Substitutions in a nanobody against a VOC family protein

The target is a VOC family protein from an Acidimicrobiia bacterium.

Target sequence: MPRPMHFEIPVDDANRAAAFYQQAFGWEIQQWEGAPYWLVTSGPDEEPGINGALGPRGENFMAPMFVIAVDDIEAAMKTAERAGAKIVVDKSPIPGVGWSAYFTDTEGNQMGLFQDDTSVTMD

Starting nanobody, numbered sequentially along the chain: QVQLVESGGALVQPGGSLRLSCAASGFTVRFSPMRWYRQAPGKEREWVAGMAPPRAGISYEDSVKGRFTISRDDARNTVYLQMNSLKPEDTAVYYCNVVRLDDYWGQGTQVTVSS

Co-folded model of the target and the binder:
């Protein structure tokens, strides 16, 4: 079942944002090695909730978004398009991890799609 | 409860290859940020490789790029580190770690690269 499994929050100052979420909600936040990307653990696995990340604000990442996990990203993109979405970033490889895509919904919000696939290679 | 068990460490000659395994229980490695660290005698633990779906992908410490490959087998709930072109400076105890539980580590597996 396609579900949000991850959230992404755009930030201008990652240390300031991390301090805010730590103080306000007790999130654990640590920078992923070798990347300007901060992994967020919002709570223990036993409790309802989802984890996420903070990342640099940019042209295609201006507002918080969900990443929806799907079994077949091409089928999900087609279904979203039929429902009125505009694909803004086409199916793209994340080597060793899977496939991503981004769309704008009928309300103007950007959302992500992710298909887990450890066989993905660059090219 | 979370458990990580590393295996596959051995004594190998320079230029050799090994594959390390990290068998996980108490959580699924699918969608979990997973890392390999190593610690040589008298040195601090250092990061080697990581895998962070959905977006961060795979990354490596500079000295192992092109030689080491992290991968995942969801059916076995296991993460691997394939190590090729091994050098004496790769000698260390290798640990895996899941990011959500930073303080949770396996017992480690010893890799020794020596003539």
């Amino acid at each position: 079942m396609p579900r949000p499994m991850h959230f992404e929050i755009p930030v201008d100052d990652a240390n300031r944002a991390a301090a805010f979420y730590q103080q306000a909600f007790g999130w654990e936040i640590q920078q992923w090695e070798g990347a300007p990307y901060w992994l967020v653990t919002s709570g223990p696995d036993e409790e309802p909730g989802i984890n996420g990340a903070l990342g640099p604000r940019g042209e295609n990442f201006m507002a918080p978004m969900f990443v929806i996990a799907v079994d077949d990203i091409e089928a999900a993109m087609k279904t979203a398009e039929r429902a009125g979405a505009k694909i803004v970033v086409d199916k793209s490889p994340i080597p060793g991890v899977g496939w991503s895509a981004y769309f704008t919904d009928t309300e103007g919000n950007q959302m992500g799609l992710f298909q887990d696939d450890t066989s993905v290679t660059m090219d | 409860q979370v458990q990580l068990v590393e295996s596959g460490g051995a004594l190998v000659q320079p230029g050799g290859s090994l594959r390390l395994s990290c068998a996980a229980s108490g959580f699924t490695v699918r969608f979990s940020p997973m890392r390999w660290y190593r610690q040589a005698p008298g040195k601090e633990r250092e990061w080697v490789a990581g895998m962070a779906p959905p977006r961060a992908g795979i990354s490596y410490e500079d000295s192992v790029k092109g030689r080491f490959t992290i991968s995942r087998d969801d059916a076995r709930n296991t993460v691997y580190l394939q190590m090729n072109s091994l050098k004496p400076e790769d000698t260390a105890v290798y640990y895996c770690n899941v990011v959500r539980l930073d303080d949770y580590w396996g017992q480690g597996t010893q890799v020794t690269v020596s003539s």

All structures and outcomes here are computed predictions, untested by experiment.

1. G50S, in the binder's CDR2, is predicted to reduce affinity relative to the starting design, which remains the current lead. G50 only grazes target W32, yet with serine the binder has no reliable placement on the target. Glycine has no side chain and allows unusual backbone angles, so the position may be short of room or need that flexibility.

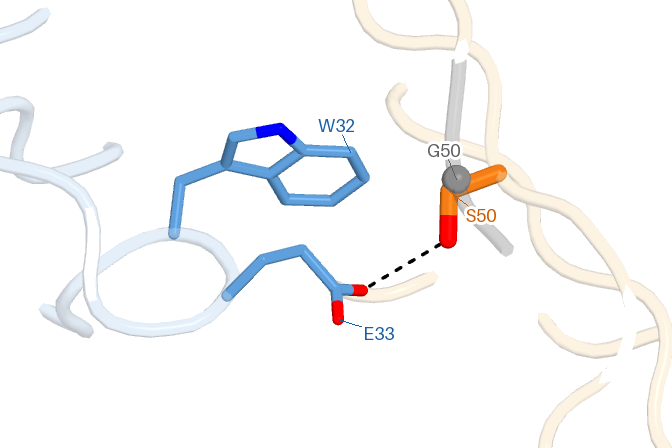
G50S beside target W32 and E33, with the old side chain in gray, the new one in orange and target residues in blue. The close-ups each come from a single predicted structure, whose polar contacts are dashed; a bond that most other predictions lack is treated as absent in the text.

2. The binder bearing G50T and A52S is predicted to engage the target far less tightly than the current lead. Binder A52 normally rests against target W32, and the variant has no dependable pose. Two added hydroxyl groups may crowd the indole ring, though their effects cannot be separated.

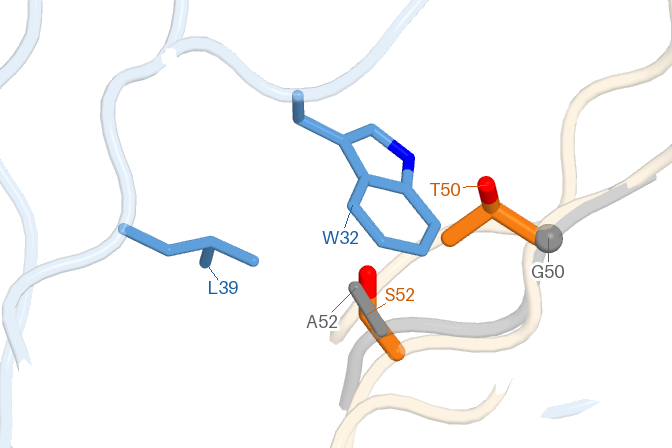
G50T and A52S laid onto the earlier design's pose, with target W32 and L39.

3. With P53D in CDR2, the modelled complex appears far less stable than the current lead. Binder P53 lies against target F114, whereas aspartate yields no convincing binding mode. A likely reason is the cost of stripping water from a carboxylate beside a nonpolar ring.

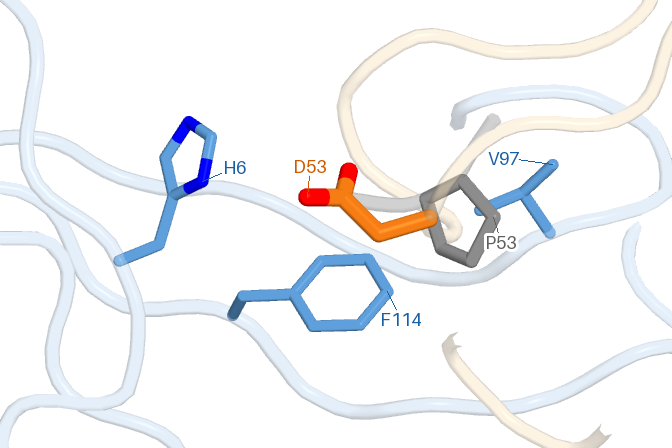
P53D laid onto the earlier design's pose, with target H6, V97 and F114.

4. Against the current lead, G50D with A52S is predicted to make a much poorer binder. The original glycine and alanine both sit by target W32, and their replacements cannot be placed with confidence. As in variant 2, extra bulk and polarity may suit that ring badly.

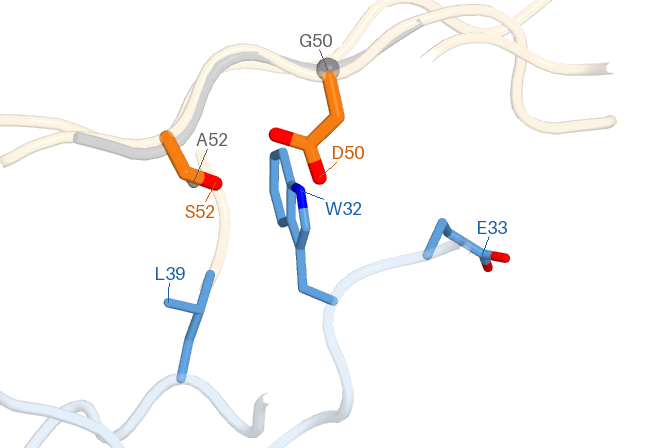
G50D and A52S laid onto the earlier design's pose, with target W32, E33 and L39.

5. For R30E with G50I, the predicted binding verdict is strongly unfavorable. Binder R30, in CDR1, forms a salt bridge with target D116, and the variant has no trustworthy pose. Glutamate could repel D116 while isoleucine crowds target W32, and either might account for the loss.

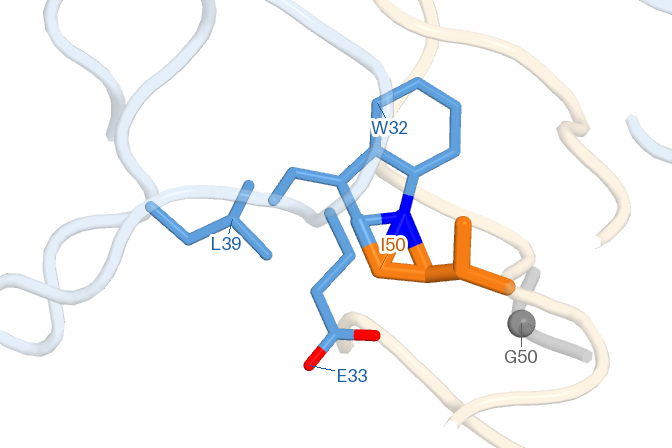
G50I with target W32, E33 and L39.

6. F31K with I58H is predicted to be an affinity-reducing change. Binder F31 contacts target F114 and D116, and binder I58 sits against target G96. The new contacts are too uncertain to read. Lysine could in principle pair with D116, but giving up two hydrophobic side chains may cost more.

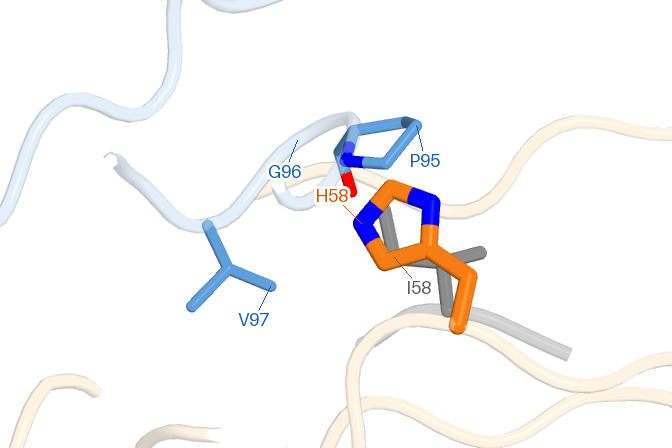
I58H with target P95, G96 and V97.

7. The binder bearing P33E and S59P is expected to hold the target far less tightly than the current lead. Binder P33 touches target L39, binder S59 hydrogen bonds to target W32, and no clear pose survives their replacement. Glutamate would put a charge beside leucine, while proline removes a hydrogen bond donor and may distort CDR2.

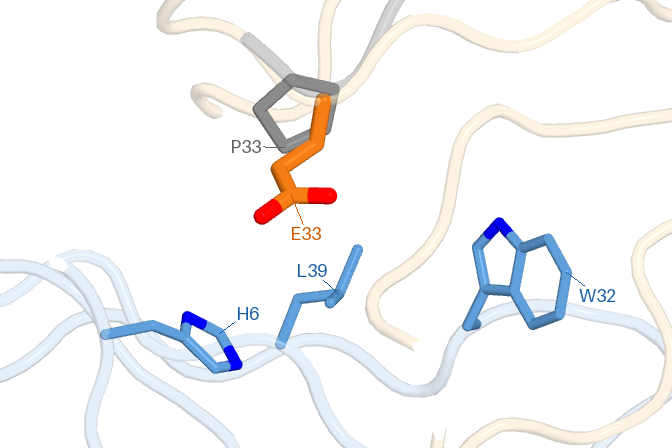
P33E with target H6, W32 and L39.

8. Carrying G50L and A56N, the computed complex appears much less stable than the current lead. Binder A56 nestles against target W32 and Y37, and binder G50 borders the same tryptophan. The variant cannot be positioned reliably, plausibly because these rings leave little room for larger side chains.

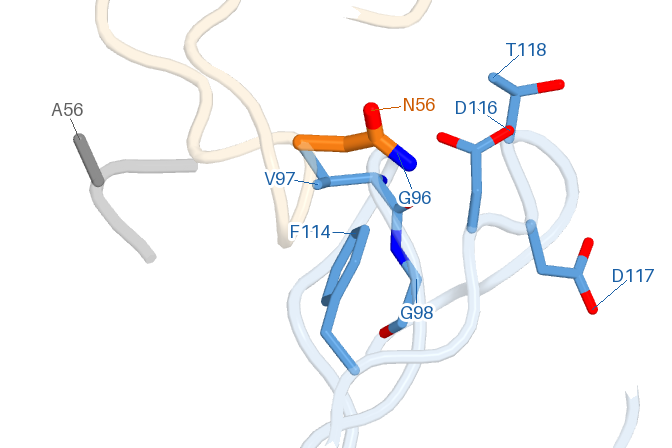
A56N laid onto the earlier design's pose, with target G96, V97, F114 and D116.

9. P33A with D102G is predicted to leave binding about unchanged, so neither is kept. Binder A33 only brushes target W32 and L39, where proline packed against L39. In CDR3, D102 has no steady contact, but the variant gains backbone hydrogen bonds from G102 and L101 to target E28. Binder P54 also reaches target M5. These gains may offset the looser packing.

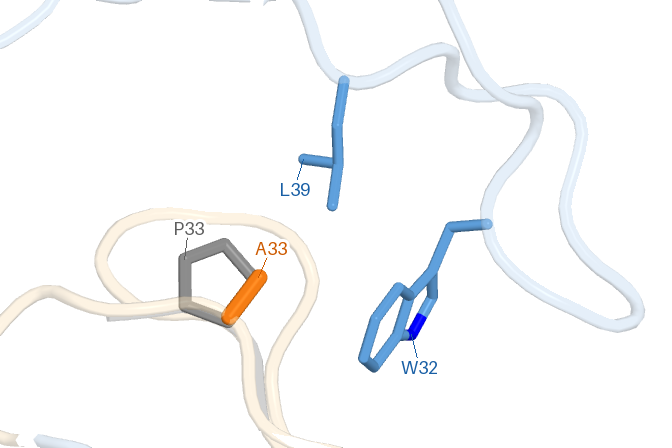
P33A with target W32 and L39.

10. For R100K in CDR3, the predicted verdict is favorable, and this variant becomes the current lead. Arginine and lysine both lie against target D45 and form a salt bridge with it. The positive charge suits that partner, but the contacts do not explain why lysine does better.

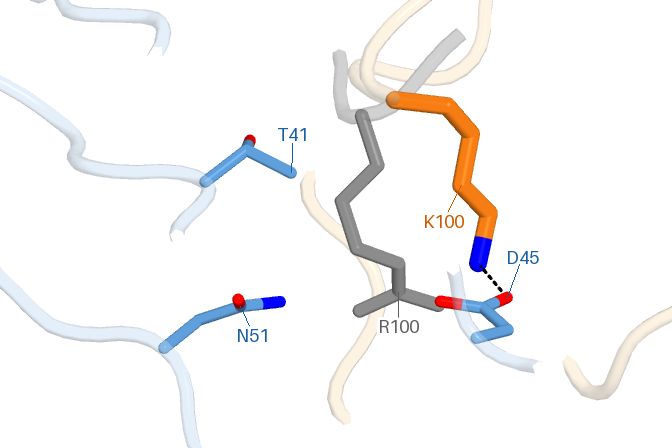
R100K with target T41, D45 and N51.

11. P53F with L101F is predicted to enhance affinity, and both join K100 in the current lead. Binder position 53 keeps target F114 and trades V97 for H6. Binder F101 retains leucine's contacts with target E28, T41, G43 and P44 and adds S42, while binder P54 gains target V67. The broad rings probably cover these surfaces more fully, though neither substitution can be credited alone.

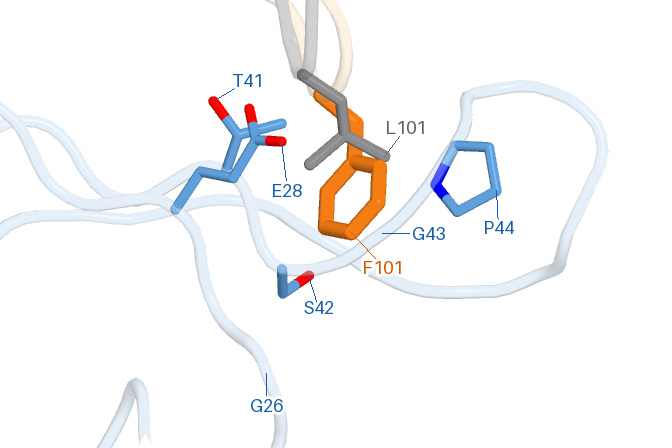
L101F with target E28, T41, S42, G43 and P44.

12. The binder bearing P54L and V99I is predicted to engage the target more tightly than the current lead, and replaces it. Binder L54 meets the same target residues as proline (H6, V67 and F114), perhaps filling the space better. Binder position 99 shifts from target Q30 and L39 to W32. Binder A56 gains a backbone hydrogen bond to W32, while binder R55 loses its packing against target E8. Either substitution could be responsible for the gain.

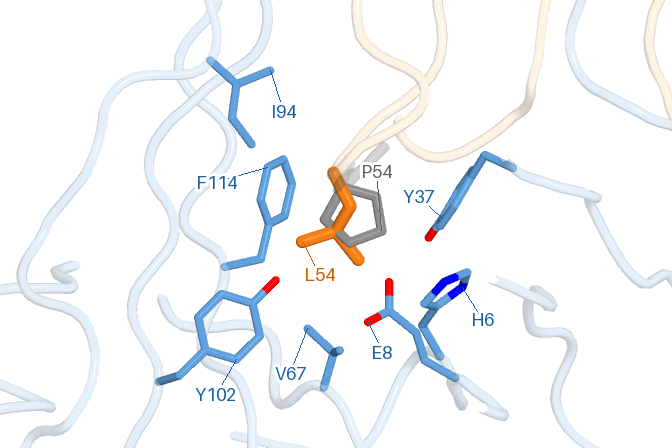
P54L with target H6, E8, V67 and F114.

13. With R30N and P33W in CDR1, the modelled complex appears less stable than the current lead, so both are dropped. Binder N30 only skims target D116, losing arginine's salt bridge. Binder W33, despite its size, contacts target L39 where proline reached both L39 and W32. Either loss could matter, and a new contact between binder R72 and target T118 does not compensate.

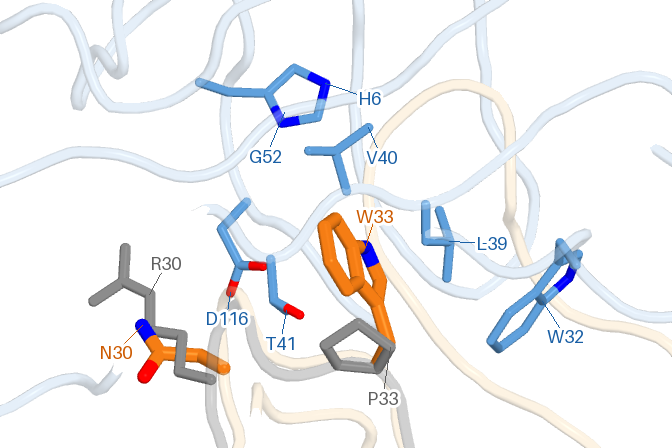
R30N and P33W with target W32, L39 and D116.

14. Against the current lead, G50L with F101Y is predicted to make a far poorer binder. Binder F101 covers target E28 and the stretch from T41 to P44, but the variant has no reliable pose to compare. Crowding of target W32 by binder L50 would fit the earlier variants at that position, although tyrosine's hydroxyl may also contribute.

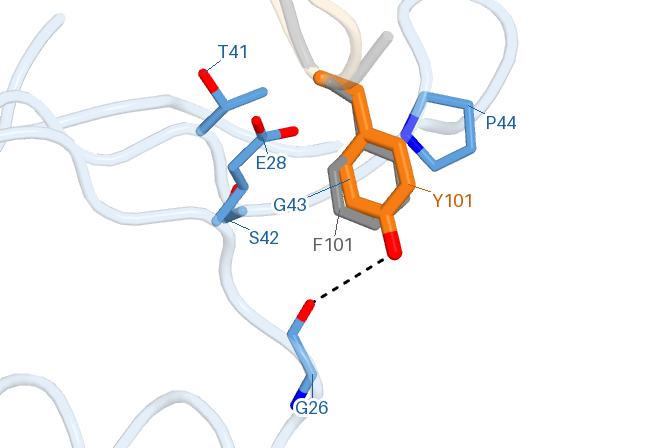
F101Y with target E28, T41, S42, G43 and P44.

15. For M51V with K100L, the computed binding verdict is strongly unfavorable. Binder position 51 touches the target only lightly with either side chain. Binder L100 exchanges the salt bridge to target D45 for a backbone hydrogen bond to target T41. Binder S59 and R72 gain contacts with target E33 and T118, respectively. The lost charge is the likelier cause, though valine could also alter CDR2's shape.

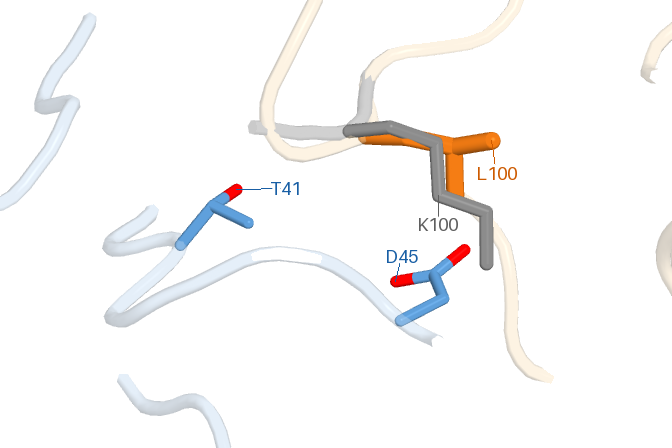
K100L with target T41 and D45.

16. F53P with L54P, restoring both original prolines, is predicted to reduce affinity, and the current lead stands. Binder position 53 loses target H6, and position 54 loses target V67. Binder F31 also comes away from target F114 and D116, and binder P33 from target W32. This suggests that F53 and L54, as a pair, help seat CDR1 as well as packing directly.

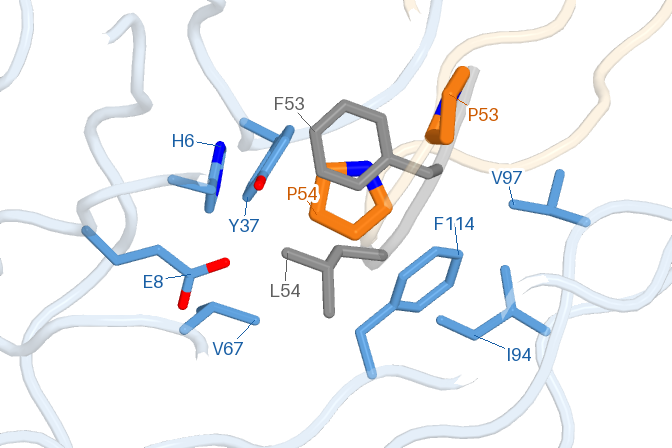
F53P and L54P with target H6, V67 and F114.

The best design overall carries P53F, P54L, V99I, R100K and L101F. It is predicted to bind far better than the start, with a confidently modelled interface.

Final sequence: QVQLVESGGALVQPGGSLRLSCAASGFTVRFSPMRWYRQAPGKEREWVAGMAFLRAGISYEDSVKGRFTISRDDARNTVYLQMNSLKPEDTAVYYCNVIKFDDYWGQGTQVTVSS

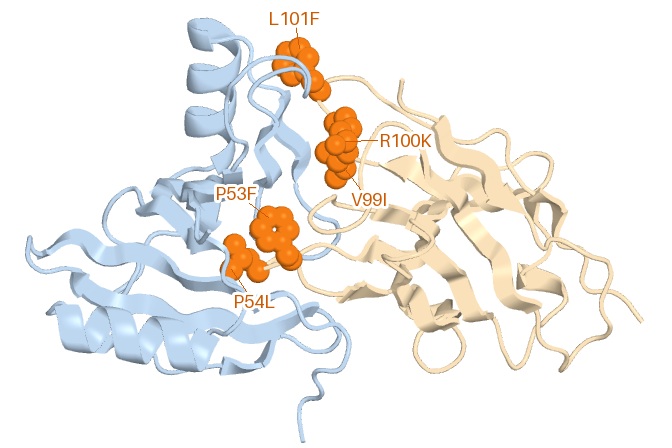
The whole final complex, with the target in pale blue, the binder in pale orange and side chains that differ from the start as orange spheres.

The predictions favor hydrophobic binder side chains around target F114: F31, F53 and L54, the latter two also reaching target H6. They favor a close fit around target W32, supplied by binder P33, A52, A56 and I99, and binder F101 over target T41 to P44. Most of these preferences come from paired substitutions, so individual contributions are uncertain.

The target's acidic residues are best met with positive charges: binder R30 and R72 at target D116, binder R35 at target E33, binder R55 at target E8, and lysine in preference to arginine at binder position 100, facing target D45. The roles of R35, R55 and R72 rest on modelled contacts alone.

The predictions argue against removing the binder's positive charge at 30 or 100, or adding charge at its packing positions 31, 33 and 53. Most consistently, they favor keeping binder G50, since every variant that replaces it fares worse, even with serine as the only change.